The target was a DUF4189 domain-containing protein from Xanthomonas euvesicatoria, modelled with this sequence: MLGAESALLHVRPLGFTDFIASAGTAQWGQVIGGQGVAACAPIPQPGSNLPQESRPTGKWIKTWGAIAMGWVGPIPYYGVPVGKLSKSDAESDALERCAKKGPKNCEIKLTYFNQCSAIAEPQTAENLIPDGSTTVFVGNASLDGAANQAAEECKAKNKNFDVGCKVIYNACSNQLFEKY

The starting design was a 63-residue minibinder: QHMSAFEKRYKRYEKIPGVTLYPKKINGIPAVLIEHKGEYYLDYNPIVYSLTKKQAEAFIASL

At the site, binder residues 46 to 50 paired through backbone hydrogen bonds with the target strand running from Arg55 to Trp60. The binder's first helix lay against target Phe16, Trp60 and Gln175, while its sheet and second helix met the target loop around Asn49, Leu50 and Pro51. All structures and binding effects described here were computed, not measured. Each step altered the best design so far, called the incumbent.

Step 1 changed binder valine 48 to isoleucine. The valine's backbone was hydrogen-bonded to target Thr57 and Gly58, and its side chain rested against target Phe177. The swap was predicted to weaken binding greatly, and the variant could not be placed reliably on the target. Isoleucine is only one carbon larger, which suggested that this position had little spare room.

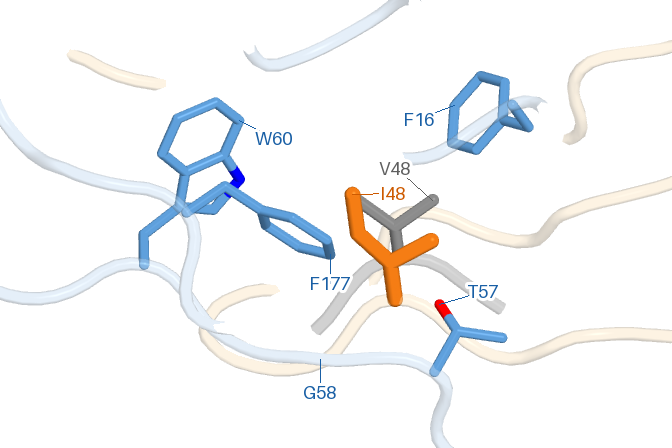
Binder valine 48 (gray) to isoleucine (orange), with target Phe16, Thr57, Gly58, Trp60 and Phe177 in blue. Throughout, dashed lines are the polar contacts of just the one model drawn; the text follows the consensus of the predictions, so the two can differ.

Step 2 combined two binder swaps, isoleucine 26 to leucine and tyrosine 41 to tryptophan. The isoleucine touched target Asn49, and the tyrosine touched target Phe16 and Thr57. The modelled interaction got stronger, and both swaps entered the incumbent. Binder Leu26 still met target Asn49, while Trp41 lay against target Gly15, Phe16 and Phe19, and several helix contacts shifted. The broader ring plausibly covered this aromatic patch better, although neither swap was tested alone.

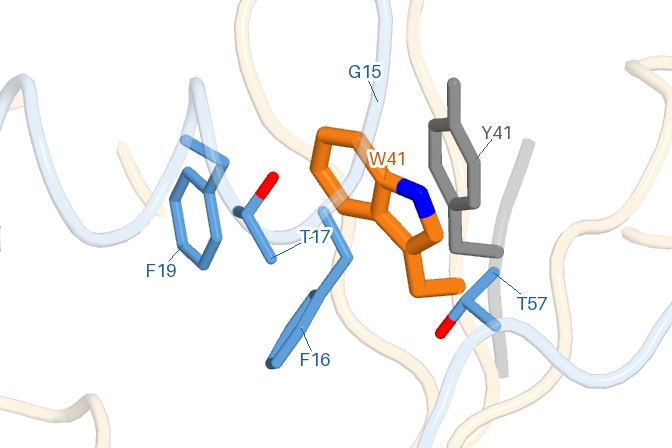
Binder tyrosine 41 to tryptophan, beside target Gly15, Phe16, Phe19 and Thr57.

Step 3 changed binder lysine 15 to leucine and serine 50 to glutamine. The lysine had no lasting target contact, whereas the serine paired with the backbone of target Arg55. The predicted effect was strongly negative, with no dependable bound arrangement. A longer side chain at position 50 may have disturbed the strand pairing, but the helix swap could also have been responsible.

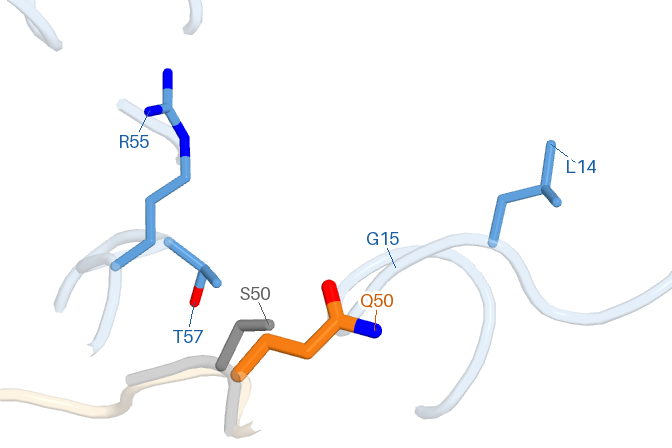
Binder serine 50 to glutamine, overlaid on the earlier design's pose near target Arg55 and Thr57.

Step 4 changed glutamine 55 to methionine in the binder's second helix, where the glutamine leaned on target Pro51. Predicted binding was essentially unchanged, so the incumbent stayed. Methionine kept that contact and reached target Glu53 and Ser54, while binder Tyr49 lost touch with target Pro44. These changes may have offset each other.

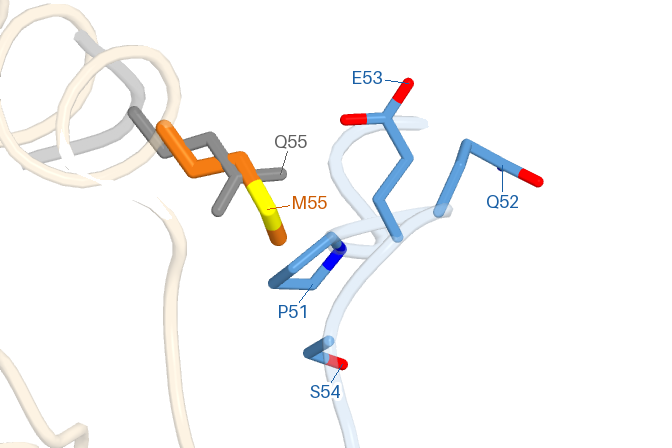
Binder glutamine 55 to methionine, with target Pro51, Gln52, Glu53 and Ser54.

In step 5, the swap was binder tyrosine 49 to leucine. The tyrosine sat among target Pro44, Leu50, Ser54, Arg55 and Pro56. The change was expected to reduce affinity sharply, and the binder's placement became uncertain. Leucine probably lacked the reach and flat face that let an aromatic ring fill this proline-lined space.

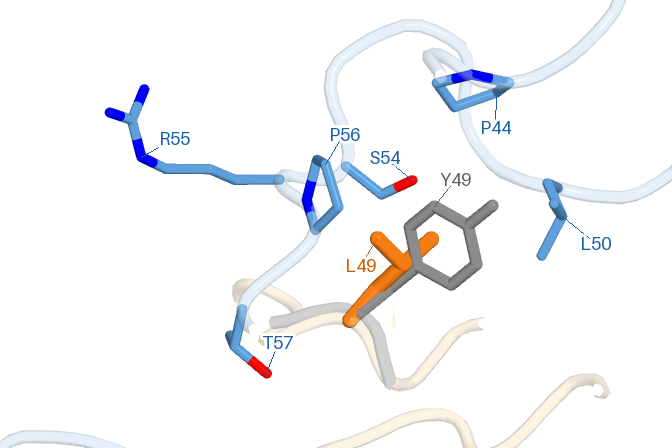
Binder tyrosine 49 to leucine, superimposed on the earlier pose among target Pro44, Leu50, Ser54, Arg55 and Pro56.

Step 6 changed binder glutamine 55, still resting on target Pro51, to glutamate. The modelled interaction got much weaker, and no trustworthy complex emerged. Because neutral methionine had been tolerated and glutamate resembles glutamine in shape, the likely cause was the negative charge, perhaps repelled by nearby target Glu53.

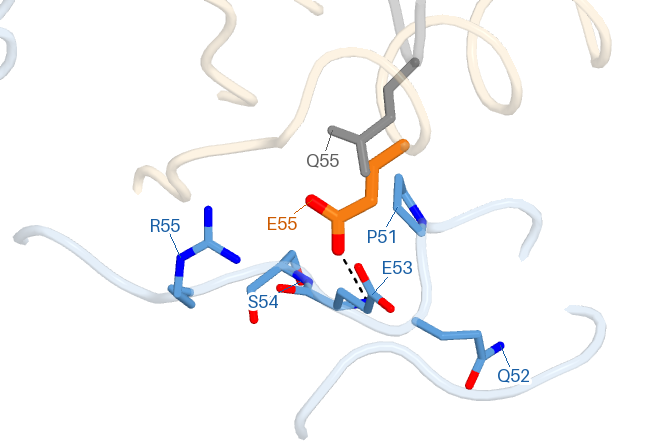
Binder glutamine 55 to glutamate, beside the target segment from Pro51 to Arg55.

Step 7 changed binder valine 48 to phenylalanine. In the incumbent, the valine touched target Phe16 and Phe177 while pairing with target Thr57 and Gly58. The swap was predicted to weaken binding severely, and it left the bound position unresolved. As with isoleucine, the extra bulk probably kept the paired strands from lying close together.

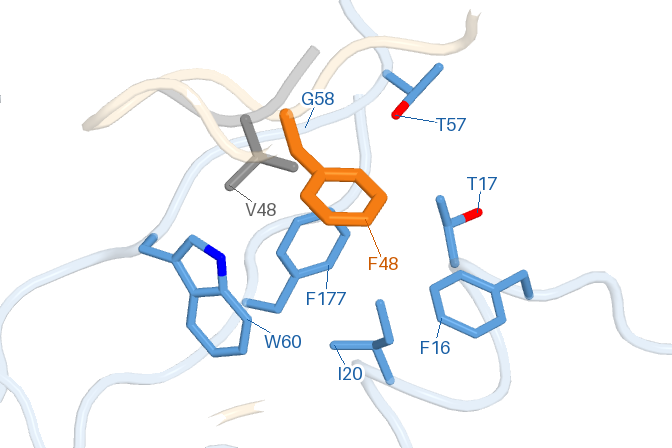
Binder valine 48 to phenylalanine, among target Phe16, Ile20, Thr57, Gly58 and Phe177.

Step 8 made two swaps in binder loops, asparagine 27 to aspartate and leucine 51 to glycine. The asparagine only grazed target Gly47, Ser48 and Asn49, and the leucine contacted target Pro51. The pair was expected to reduce affinity greatly, and the variant had no well-defined placement. Glycine may have cost packing and loosened the end of the pairing strand, but its effect could not be separated from that of the new charge.

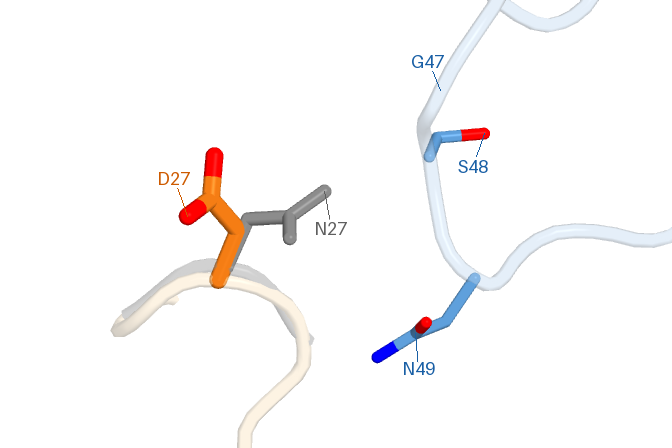
Binder asparagine 27 to aspartate, laid over the earlier pose beside target Gly47, Ser48 and Asn49.

Step 9 changed histidine 36 to lysine in the binder's second strand, where the histidine touched target Phe19. The predicted effect was positive, and this variant became the incumbent. Lysine contacted target Leu14 as well as Phe19, and binder Arg9 took over from Arg12 against target Trp60 and Gln175. The long, flexible hydrocarbon stem of lysine probably spanned the nonpolar patch better than the compact ring had.

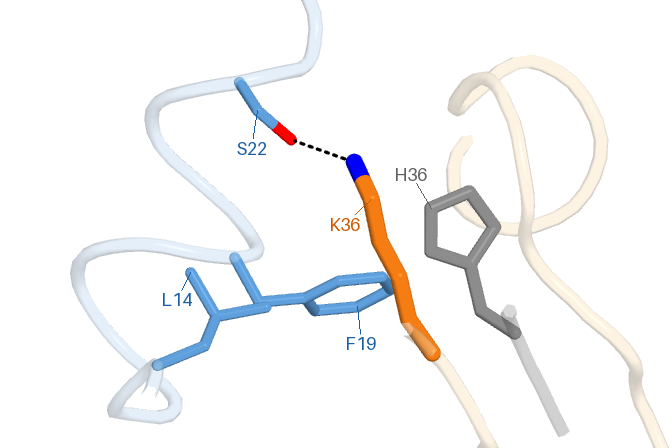
Binder histidine 36 to lysine, with target Leu14, Phe19 and Ser22.

Step 10 changed alanine 5 to aspartate near the start of the binder's first helix. The alanine made only glancing contact with target Gln175. The swap was predicted to strengthen binding and was carried forward. Aspartate lay against target Asn114 and hydrogen-bonded to it, and its backbone bonded to target Gln175, although binder Lys8 lost a bond to target Ala141. A short hydrogen-bond acceptor appeared well suited to anchoring the helix at this polar edge.

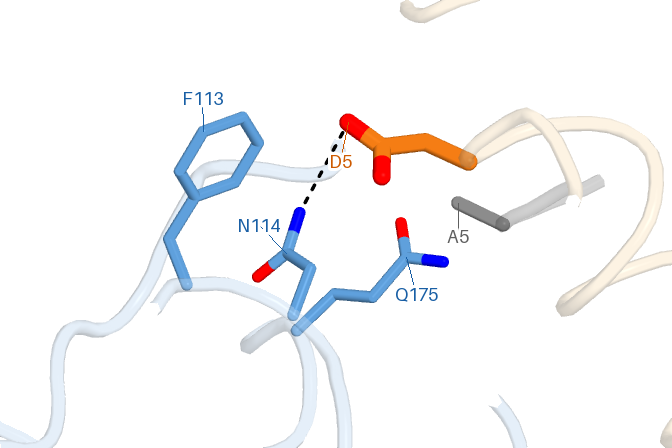
Binder alanine 5 to aspartate, near target Phe113, Asn114 and Gln175.

Step 11 changed binder lysine 36, which lay against target Leu14 and Phe19, to glutamate. The modelled interaction got weaker, so lysine was retained. Glutamate instead touched target Gly15 and hydrogen-bonded to the backbone of target Phe16, while binder Arg12 and Tyr13 lost contact with target Trp28. The new bond apparently did not repay the lost nonpolar packing.

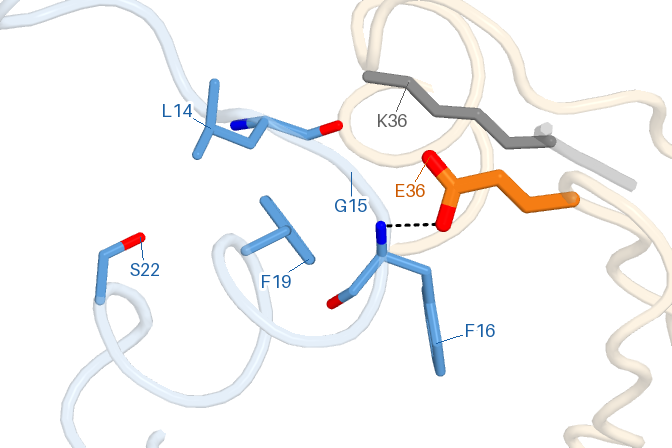
Binder lysine 36 to glutamate, with target Leu14, Gly15, Phe16 and Phe19.

In step 12, the swap was tyrosine 13 to arginine in the binder's first helix. The tyrosine nestled among target Phe16, Phe19, Trp28 and Trp60 and hydrogen-bonded to Trp60. The predicted effect was strongly negative. Arginine merely brushed target Phe19 and Trp60, and neighbouring contacts were also lost. A flexible, charged side chain was presumably a poor substitute for a ring in this aromatic cluster.

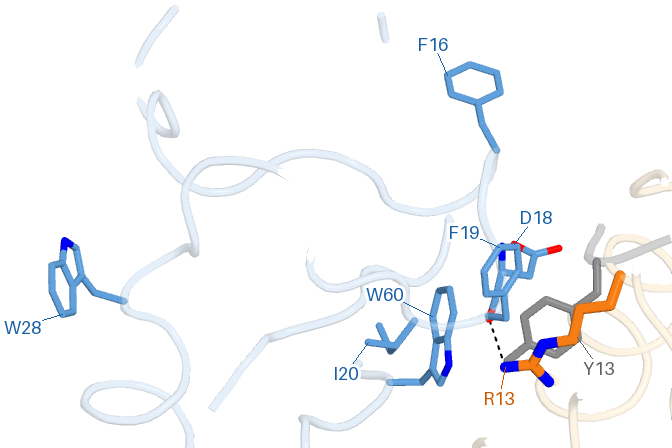
Binder tyrosine 13 to arginine, among target Phe16, Phe19, Trp28 and Trp60.

Step 13 changed binder arginine 9 to threonine, one turn earlier in that helix. The arginine lay along target Trp60 and Gln175 and hydrogen-bonded to the latter. The swap was expected to reduce affinity and was set aside. Threonine made no persistent contact, and binder Asp5 lost its hold on target Asn114 and Gln175, although binder Arg12 picked up target Trp60 and Gln175. Threonine was probably too short to keep this end of the helix seated.

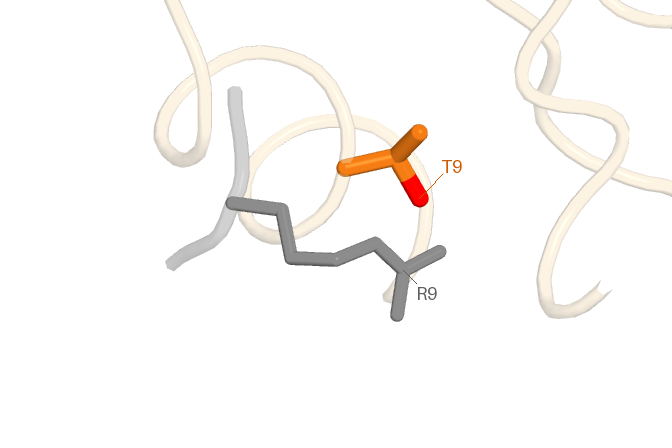
Binder arginine 9 to threonine, with the old binder overlaid on the new pose and no target residue close enough to draw.

Step 14 changed binder leucine 51 to proline, just past the pairing strand. By then the leucine had only marginal contact with target Pro51 and Ser54. The predicted effect was about neutral, and the incumbent kept leucine. Proline skimmed the same residues, and binder Lys36 gained a hydrogen bond to target Ser22. Leucine's side chain thus seemed to contribute little in this design.

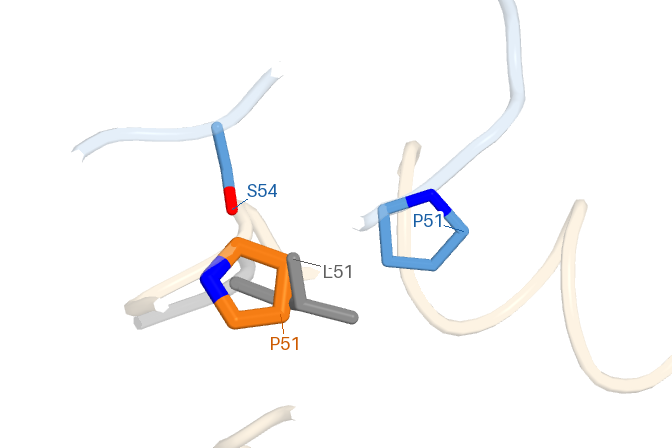
Binder leucine 51 to proline, beside the target's Pro51 and Ser54.

Step 15 changed binder aspartate 5, hydrogen-bonded to target Asn114 and through its backbone to target Gln175, to glutamine. The modelled interaction got much weaker. Glutamine found no stable partner, binder Lys8 lost a bond to the backbone of target Asn114, and binder Arg9 lost its contact with target Trp60 and its bond to target Gln175. This network likely depended on aspartate's short reach, its charge, or both.

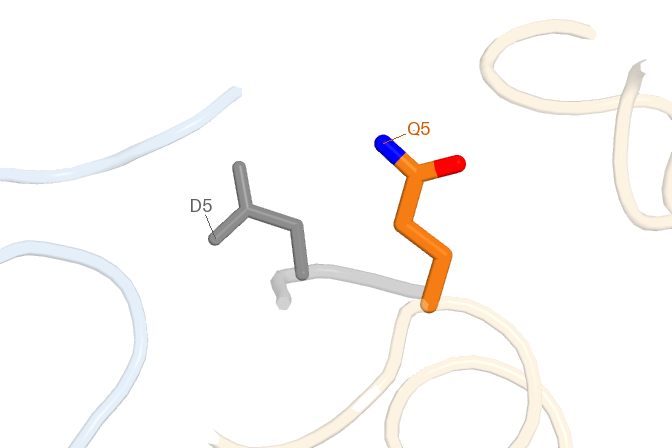
Binder aspartate 5 to glutamine, with the old binder superimposed on the new pose and no target residue within drawing range.

Step 16 changed isoleucine 47 to aspartate in the binder's pairing strand, where the isoleucine touched target Pro42. The swap was predicted to weaken binding greatly. Aspartate gave up that contact and hydrogen-bonded to target Tyr180. The bond probably could not compensate for replacing a nonpolar, strand-favoring residue with a charged one that suits strands poorly.

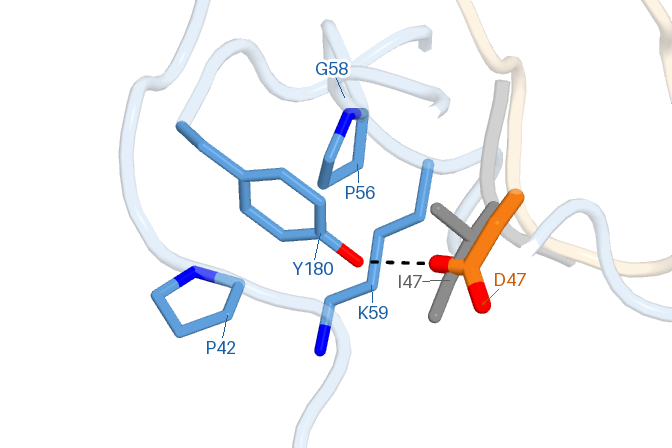
Binder isoleucine 47 to aspartate, with target Pro42, Pro56, Lys59 and Tyr180.

Step 17 changed lysine 8 to glutamine in the binder's first helix. The lysine hydrogen-bonded to the backbone of target Asn114 and touched target Ala141. The swap was expected to enhance affinity and joined the incumbent. Glutamine kept the bond but not the alanine contact, so its contacts did not explain the gain. A neutral amide may have been cheaper to shield from water than a charged amine.

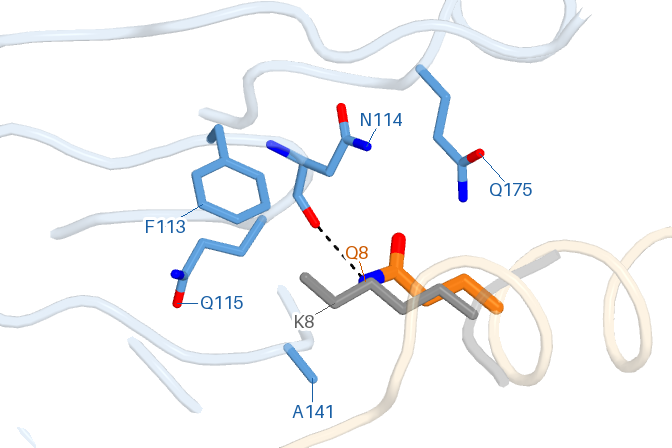
Binder lysine 8 to glutamine, near target Asn114, Ala141 and Gln175.

The best design overall carried alanine 5 to aspartate, lysine 8 to glutamine, isoleucine 26 to leucine, histidine 36 to lysine and tyrosine 41 to tryptophan. Its modelled interaction was much stronger than that of the starting design, and its interface was predicted with confidence.

Its sequence was: QHMSDFEQRYKRYEKIPGVTLYPKKLNGIPAVLIEKKGEYWLDYNPIVYSLTKKQAEAFIASL

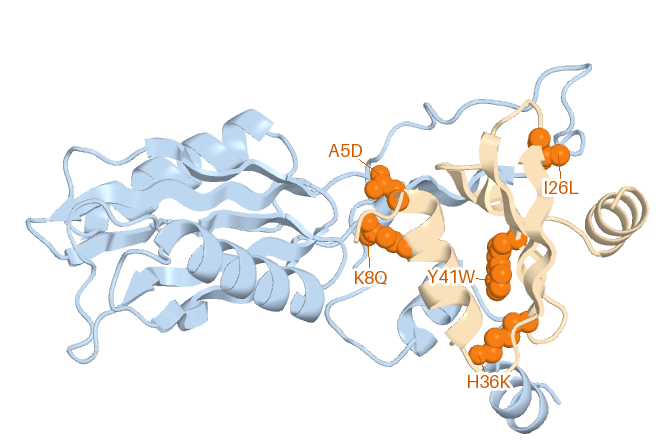
The whole final complex, with the target pale blue, the binder pale orange and the side chains that differ from the start as orange spheres.

Against this target, the predictions favored a binder strand paired with target Arg55 to Trp60. That strand did best with nonpolar Ile47, compact Val48 against target Phe16 and Phe177, and aromatic Tyr49 among target Pro44, Leu50 and Pro56. They also favored covering the target's nonpolar patch of Leu14, Phe16, Phe19, Trp28 and Trp60 with binder Tyr13 and the long side chains of Arg9 and Lys36. Binder Trp41 joined that cover, though its benefit was seen only together with Leu26. At the polar edge around target Asn114 and Gln175, the preferred binder residues were a short acid at position 5 and a neutral amide at position 8.

Binder positions 51 and 55 allowed some latitude, accepting proline and methionine respectively. The predictions argued against enlarging Val48, removing the rings of Tyr13 or Tyr49, shortening Arg9, replacing Asp5 with a longer amide, or placing acids at binder positions 36, 47 or 55. At both 36 and 47, trading nonpolar packing for a new hydrogen bond was predicted to weaken binding.